# Editing a minibinder against a colicin/pyocin immunity protein

The target is a colicin immunity protein/pyocin immunity protein from Betaproteobacteria.

Target sequence: MNYLTYEAYLDEVTTLLTELYDLDDDAAIKLVMDAQEAEYFSPHDDHEEMRTLERAKEDAVALYQAKQNRNQTQHKQQLRVKGKKRT

Starting minibinder: SSMSEAERVEETVRRRFRLARRKVAEAGRGEDELRELERLFEEFERSGGAPEAARAFRSQLMRIILKLRQ

Predicted structure:
């Protein structure tokens, strides 16, 4: 079985994000690069058998869900800070 | 009427090429890698949008992005 190179794997995750969730290129690249800098992909870099199309789809879903959770949390925190200023 | 898959792929490649040029310019490095990306873009165009040429272009673009983040 042929496994994706590391660069092709990150590209596959990026492309899936644009296709599954209609993210523009900058948003998808940022999501993948931020995850890469946070060492999310270090096991994939170390272990070629993890760099499969099926796992790339799982990672795209996971990264998008994490993005949505952060956005929702940040929005709620902004509203609560705004409300506290009136005390 | 509607844009074909080949046209969508070409628009994506062109859009990402512009993005790579911007990132290299902002970083002030990666010009050698960008020249290679330009060569791969020309191969993609000459091939009529061949999937393997698109893959080579996208992998090189990702290599540039990784390099600029180091």
């Amino acid at each position: 079985m042929n496994y994706l190179t590391y660069e092709a794997y990150l590209d596959e995750v990026t492309t899936l994000l644009t296709e599954l969730y209609d993210l523009d290129d900058d948003a998808a690249i940022k999501l993948v690069m931020d995850a890469q800098e946070a060492e999310y992909f270090s096991p994939h870099d170390d272990h070629e058998e993890m760099r499969t199309l099926e796992r790339a789809k799982e990672d795209a879903v996971a990264l998008y869900q994490a993005k949505q959770n952060r956005n929702q949390t940040q929005h709620k925190q902004q509203l609560r800070v705004k409300g506290k200023k009136r005390t | 009427s509607s844009m074909s898959e080949a046209e969508r792929v070409e628009e994506t490649v062109r859009r990402r090429f512009r993005l790579a040029r911007r990132k290299v310019a902002e970083a002030g490095r990666g010009e050698d890698e960008l020249r290679e990306l330009e060569r791969l873009f020309e191969e993609f165009e000459r091939s009529g949008g061949a999937p393997e040429a698109a893959r080579a272009f996208r992998s090189q673009l990702m290599r540039i992005i990784l390099k600029l983040r180091q």

All structures and binding effects here are computed predictions, and experiments might show something different.

## 1. What do R63Q and L66R do?

These helix 3 edits rank lower than the starting design. Gln63 still touches the target's Glu7 but loses arginine's salt bridge. Arg66 forms its own bridge to Glu7 and a hydrogen bond to Gln36, while giving up leucine's contact with the target's Leu10. The new polar contacts may be poor compensation for that hydrophobic one.

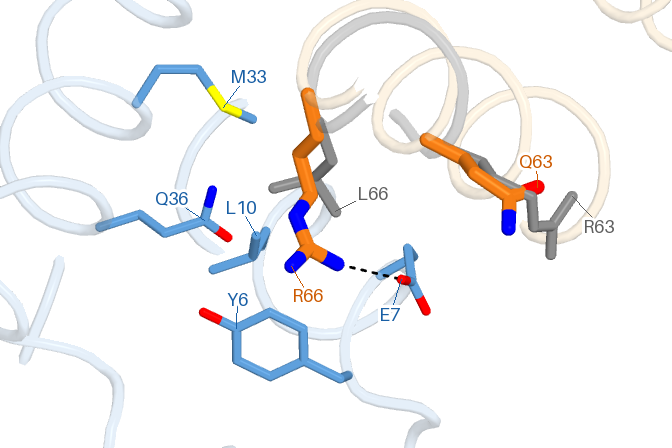
L66R and R63Q near the target's Glu7, Leu10 and Gln36, with old side chains gray, new ones orange and target residues blue. Here and below, any dashes link polar atoms that lie close in one sampled model; only those that persist from model to model count as bonds in the text.

## 2. How does the design fare with L19E and R69D?

It falls far behind in the prediction, with no reliable placement on the target. Leu19, in helix 1, had rested against the target's Asp25 and Ile29, while Arg69, in helix 3, had formed salt bridges with Asp34 and Glu37. Both edits put negative charge near acidic residues, so repulsion is a plausible cause.

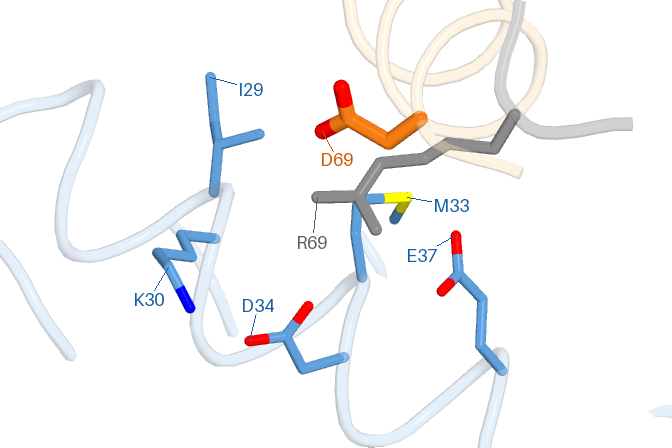
R69D, laid onto the earlier design's pose, near the target's Met33, Asp34 and Glu37.

## 3. What follows from L61F and R69Y?

This helix 3 pair is predicted to improve binding, and the design becomes the current lead. Leu61 had no steady contact, whereas Phe61 reaches the target's Ile29. Tyr69 keeps the contact with Met33 but loses the salt bridges to Asp34 and Glu37.

Elsewhere in the binder, Ile65 gains contact with Ile29 as Leu19 loses it, and Arg63 loses its bridge to Glu7. Better coverage of the hydrophobic patch may outweigh the lost charge pairs, though neither edit can take sole credit.

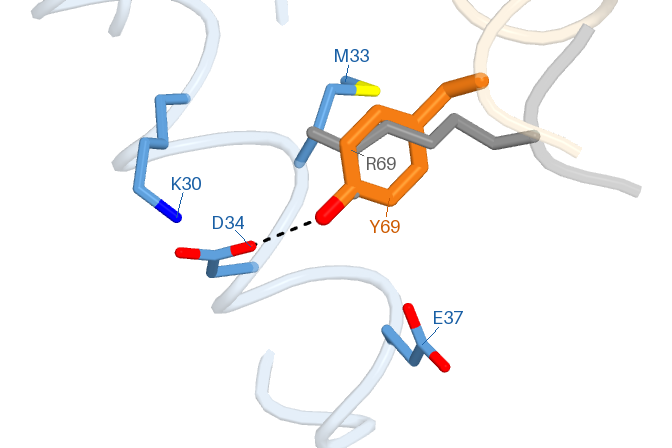
R69Y beside the target's Met33, Asp34 and Glu37.

## 4. How do R22K and L66D compare with the current lead?

They underperform in silico. Lys22, in helix 1, keeps the positive charge but not arginine's salt bridge to the target's Asp26. Asp66 makes a hydrogen bond to Gln36 but abandons leucine's contacts with Leu10 and Met33. As with arginine earlier, a charged group seems poorly suited to this hydrophobic spot.

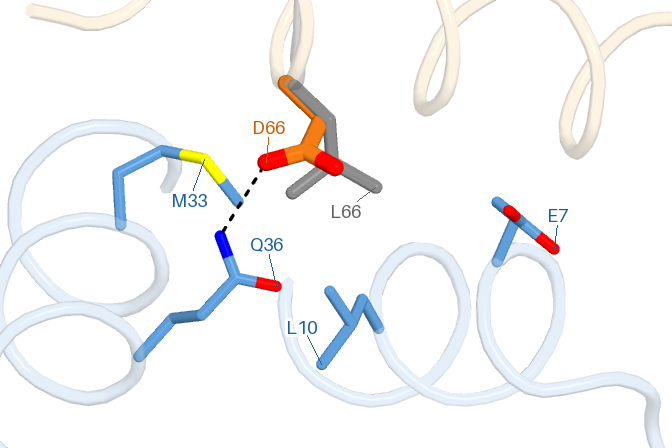
L66D among the target's Leu10, Met33 and Gln36.

## 5. What happens with R22N and R58H?

The ranking hardly moves, and the current lead stays. Asn22 loses the bridge to the target's Asp26. In helix 3, Arg58 had salt bridges to Asp11 and Glu12 and a hydrogen bond to Thr15; His58 contacts only Asp11, with a hydrogen bond. The binder's Ser59 gains a hydrogen bond to the target's Thr5.

Neither arginine appears essential, which makes Asp66 the likelier cause of the previous design's decline.

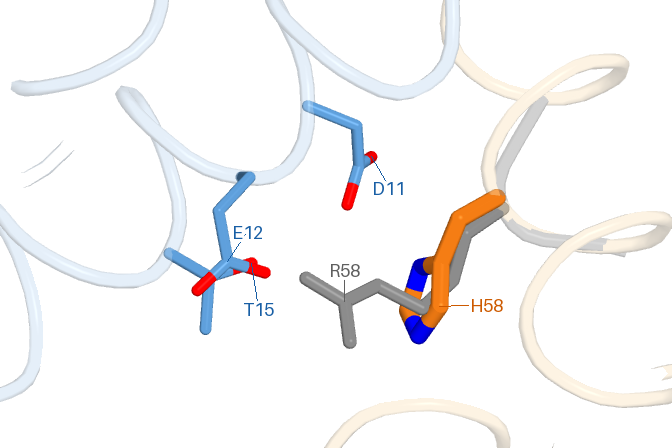
R58H near the target's Asp11, Glu12 and Thr15.

## 6. What is the effect of L19Y and R58E?

The design comes out about level in the prediction and is not kept. Leu19 touched only the target's Asp25, while Tyr19 also reaches Ile29 and makes a hydrogen bond to Asp26. Glu58 replaces arginine's salt bridges with a like charge near Asp11, and the binder's Arg16 loses its close packing against Asp25. Gains and losses may cancel, or both positions may simply be tolerant.

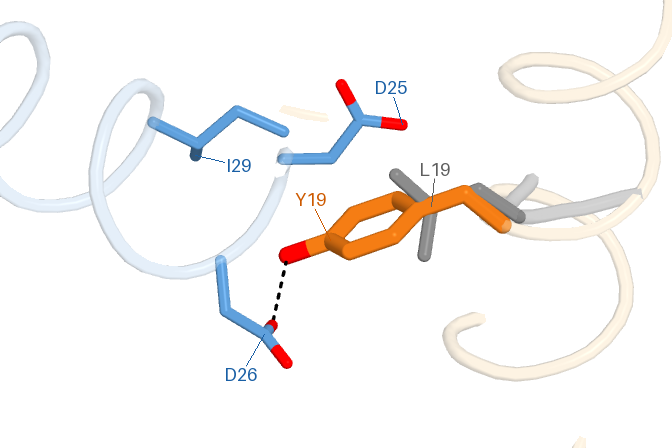
L19Y beside the target's Asp25, Asp26 and Ile29.

## 7. Where do R16F and F61I leave the design?

It ranks far lower, and its position on the target becomes uncertain. Arg16, in helix 1, had linked the target's Asp11 and Asp25 through salt bridges and made a hydrogen bond to Thr15. A phenylalanine side chain can do neither. The smaller Ile61 may also fail to reach Ile29 as Phe61 did, so either edit could contribute.

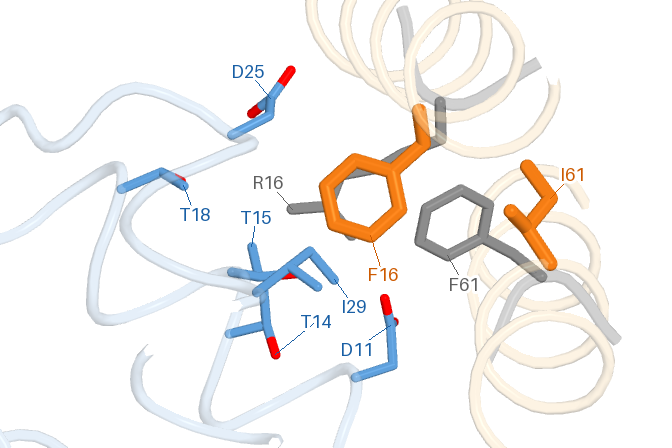
R16F and F61I with the target's Asp11, Thr15, Asp25 and Ile29.

## 8. What comes of R58G and M62F?

The pair outperforms the current lead in silico and is carried forward. In helix 3, Met62 lay against the target's Glu7, Leu10 and Asp11. Phe62 keeps those neighbors and extends to Thr14, Val32 and Met33. Gly58 gives up arginine's polar contacts and only grazes Glu7 and Asp11.

The binder's Ser59 now makes a hydrogen bond to Thr5 and touches Ala8, while Arg63 eases away from Glu7 and Leu66 from Gln36. The ring may fill the hydrophobic surface more fully, and removing the bulk at position 58 may let the helix settle differently.

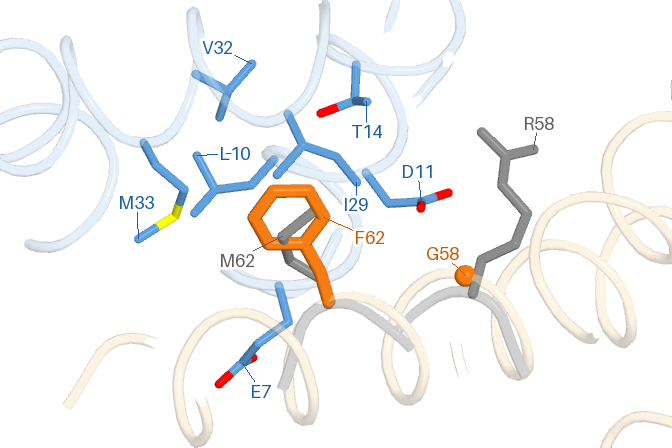
M62F and R58G with the target's Leu10, Asp11, Thr14, Val32 and Met33.

## 9. How does the prediction respond to R15F and L19F?

These helix 1 edits are predicted to impair binding greatly. Phe15 lies against the target's Asp25 and Asp26 but cannot keep arginine's salt bridge to Asp25. Phe19 leaves Asp25 and just brushes Ile29.

Other contacts shift too: the binder's Lys23 loses its bridge to Asp26, Arg16 loses its hydrogen bond to Thr15, and Glu5 approaches the target's like-charged Glu19. Arg63 regains its bridge to Glu7, apparently too little to compensate. Nonpolar rings seem a poor replacement for charge pairing here.

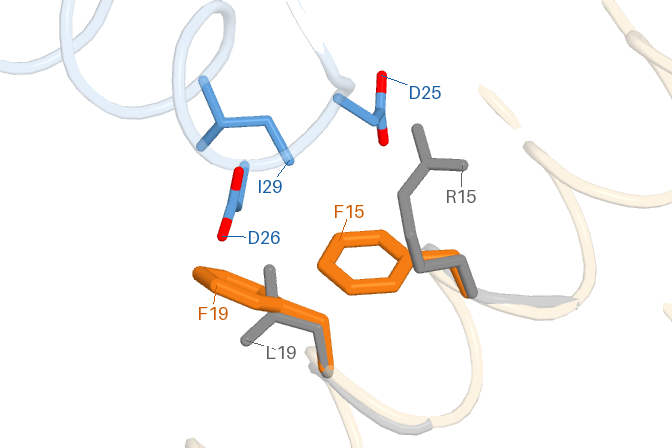
R15F and L19F near the target's Asp25, Asp26 and Ile29, with the old binder laid onto the new pose.

## 10. What changes with A53L and F62M?

The design ranks about the same, so the current lead remains. Position 53, in helix 3, has no steady target contact with either side chain. Met62 retains the target's Glu7, Leu10 and Asp11 but loses Thr14, Val32 and Met33. The contacts do not explain why this costs so little, and the result cautions against crediting Phe62 alone for the earlier gain.

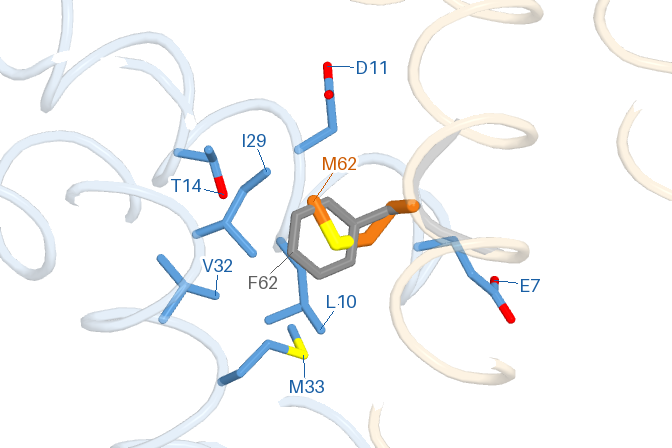
F62M with the target's Leu10, Thr14, Val32 and Met33.

## 11. What do R16E and F62L bring?

The design comes out far behind in the prediction. Glu16 loses the bridges to the target's Asp11 and Asp25 and places a like charge near Asp11. Leu62 lacks the ring's reach, and the binder's Phe61 and Leu66 lose contact with Ile29 and Leu10, respectively.

Because Leu62 touches the same residues as the tolerated methionine, charge reversal at position 16 is the stronger suspect.

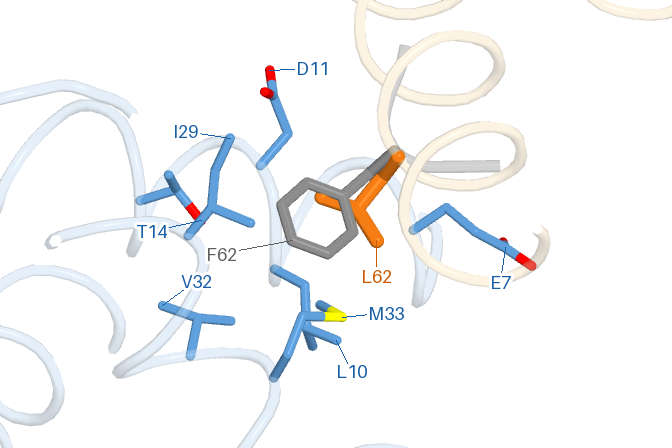
F62L with the target's Leu10, Asp11, Val32 and Met33.

## 12. How do R15H and F62L perform?

They underperform by a wide margin in silico. His15, shorter than arginine and mostly uncharged, makes only glancing contact with the target's Asp25 and no salt bridge. Leu62 again misses Thr14, Val32 and Met33, and the binder's Ser59 loses its hydrogen bond to Thr5. The missing bridge probably matters, but leucine, present in both this design and the previous one, may share the blame.

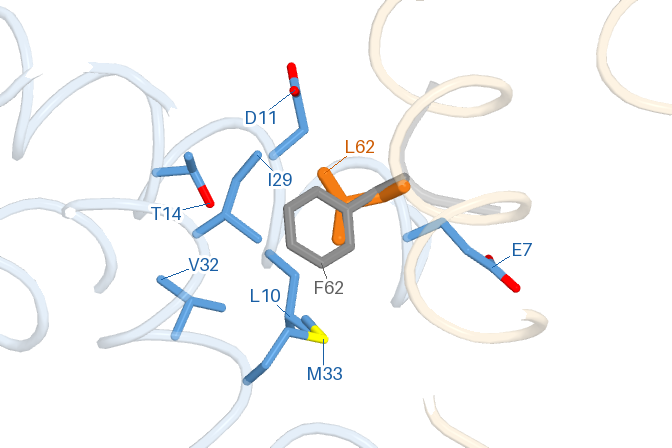
F62L near the target's Leu10, Thr14, Val32 and Met33.

## 13. What is the result of L19Y and K23G?

Predicted binding is essentially unchanged, and the edits are set aside. Tyr19 again spreads across the target's Asp25, Asp26 and Ile29, while the binder's Arg16 loses its packing against Asp25. Gly23, in helix 1, loses lysine's salt bridge to Asp26. That bridge may be dispensable, or tyrosine's hydrogen bond to the same aspartate may stand in for it.

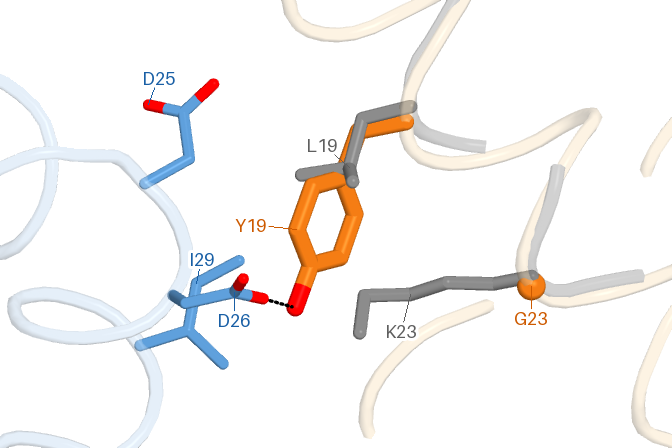
L19Y and K23G near the target's Asp25, Asp26 and Ile29.

## 14. Where does the design rank with R15Y and L19R?

It ranks much lower. Both side chains move from the target's Asp25 to Asp26, where Tyr15 makes a hydrogen bond and Arg19 a salt bridge. As with R15F and L19F, the binder's Lys23 loses Asp26, Arg16 loses Thr15, and Glu5 nears the target's Glu19. This suggests that Arg15 helps position helix 1, a job that a nearby arginine does not take over.

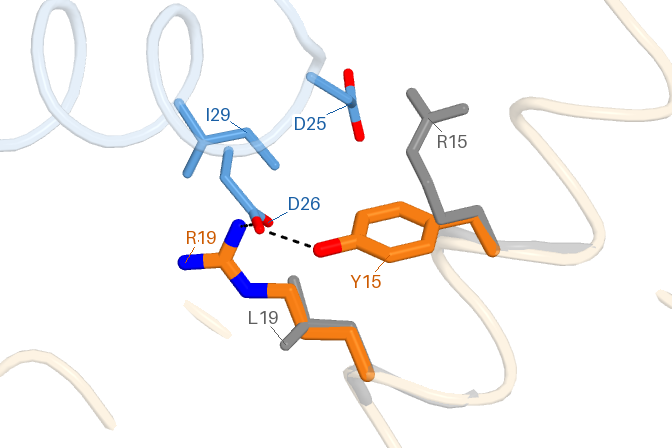
R15Y and L19R near the target's Asp25 and Asp26, with the old binder laid onto the new pose.

## 15. What happens under K23W and F62N?

Together they are predicted to impair binding severely. Trp23 trades the salt bridge with the target's Asp26 for contact with Ile29. Asn62 makes a hydrogen bond to Asp11 but no longer reaches Thr14, Val32 or Met33. Since a design without Lys23 held level, a polar amide beside the target's Leu10 is a likely problem, although tryptophan's bulk could also interfere.

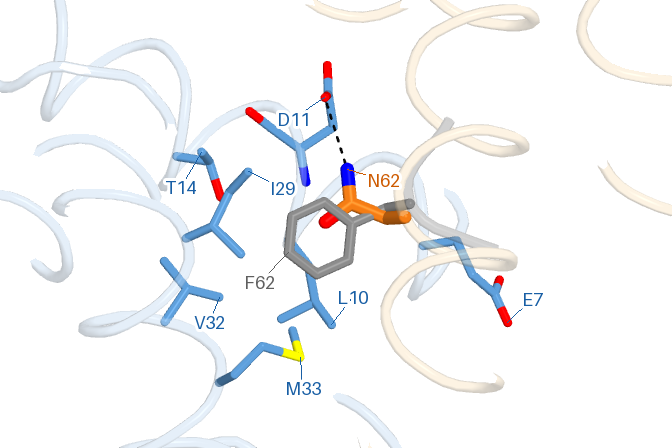
F62N with the target's Leu10, Asp11, Val32 and Met33.

## 16. How do R15A and R63Y fare?

They come out behind in the prediction. Ala15 loses the salt bridge and scarcely reaches the target's Asp25. Tyr63, like the arginine it replaces, only skims Glu7. The clear change is at position 15, which again points to the value of its arginine.

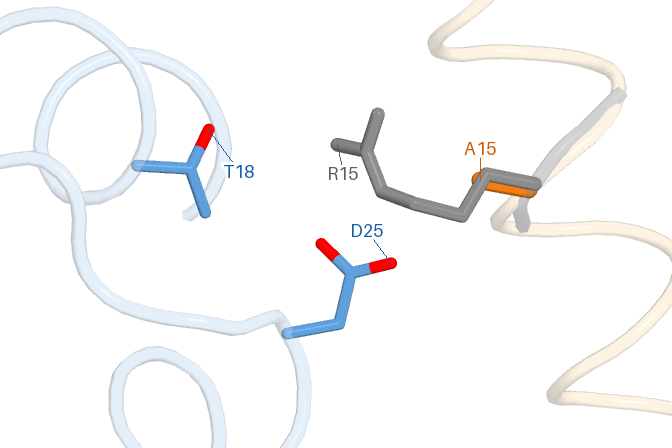
R15A near the target's Thr18 and Asp25.

## What does this target want from a binder?

The best design overall is design 8, which carries R58G, L61F, M62F and R69Y. It ranks far higher than the start and has a confidently predicted interface.

Final sequence: SSMSEAERVEETVRRRFRLARRKVAEAGRGEDELRELERLFEEFERSGGAPEAARAFGSQFFRIILKLYQ

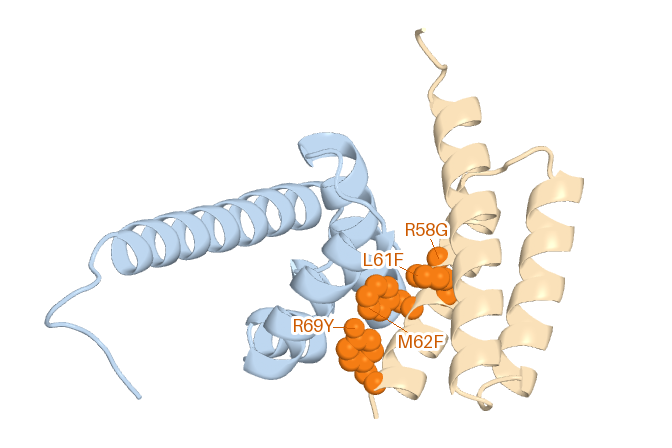
The whole final complex, with the target pale blue, the binder pale orange and side chains that differ from the start as orange spheres.

On helix 1, the predictions favor arginine at positions 15 and 16, facing the target's Asp25 and, for Arg16, Asp11 and Thr15. Every design replacing either ranks lower, though always alongside another edit. Position 19 accepts leucine or tyrosine, while the bridges from positions 22 and 23 to Asp26 appear less important.

On helix 3, they favor hydrophobic and aromatic side chains: Phe61 and Ile65 at the target's Ile29, Phe62 and Leu66 at Leu10 and Met33, and Tyr69 at Met33. Methionine also seems acceptable at position 62. Position 58 needs no arginine, and the best design has glycine there, next to Ser59 and its hydrogen bond to Thr5.

The predictions argue against losing Arg15 or Arg16, placing acidic side chains at positions 16, 19 or 69, and putting polar or charged ones at 62 or 66, even when these add a hydrogen bond or salt bridge.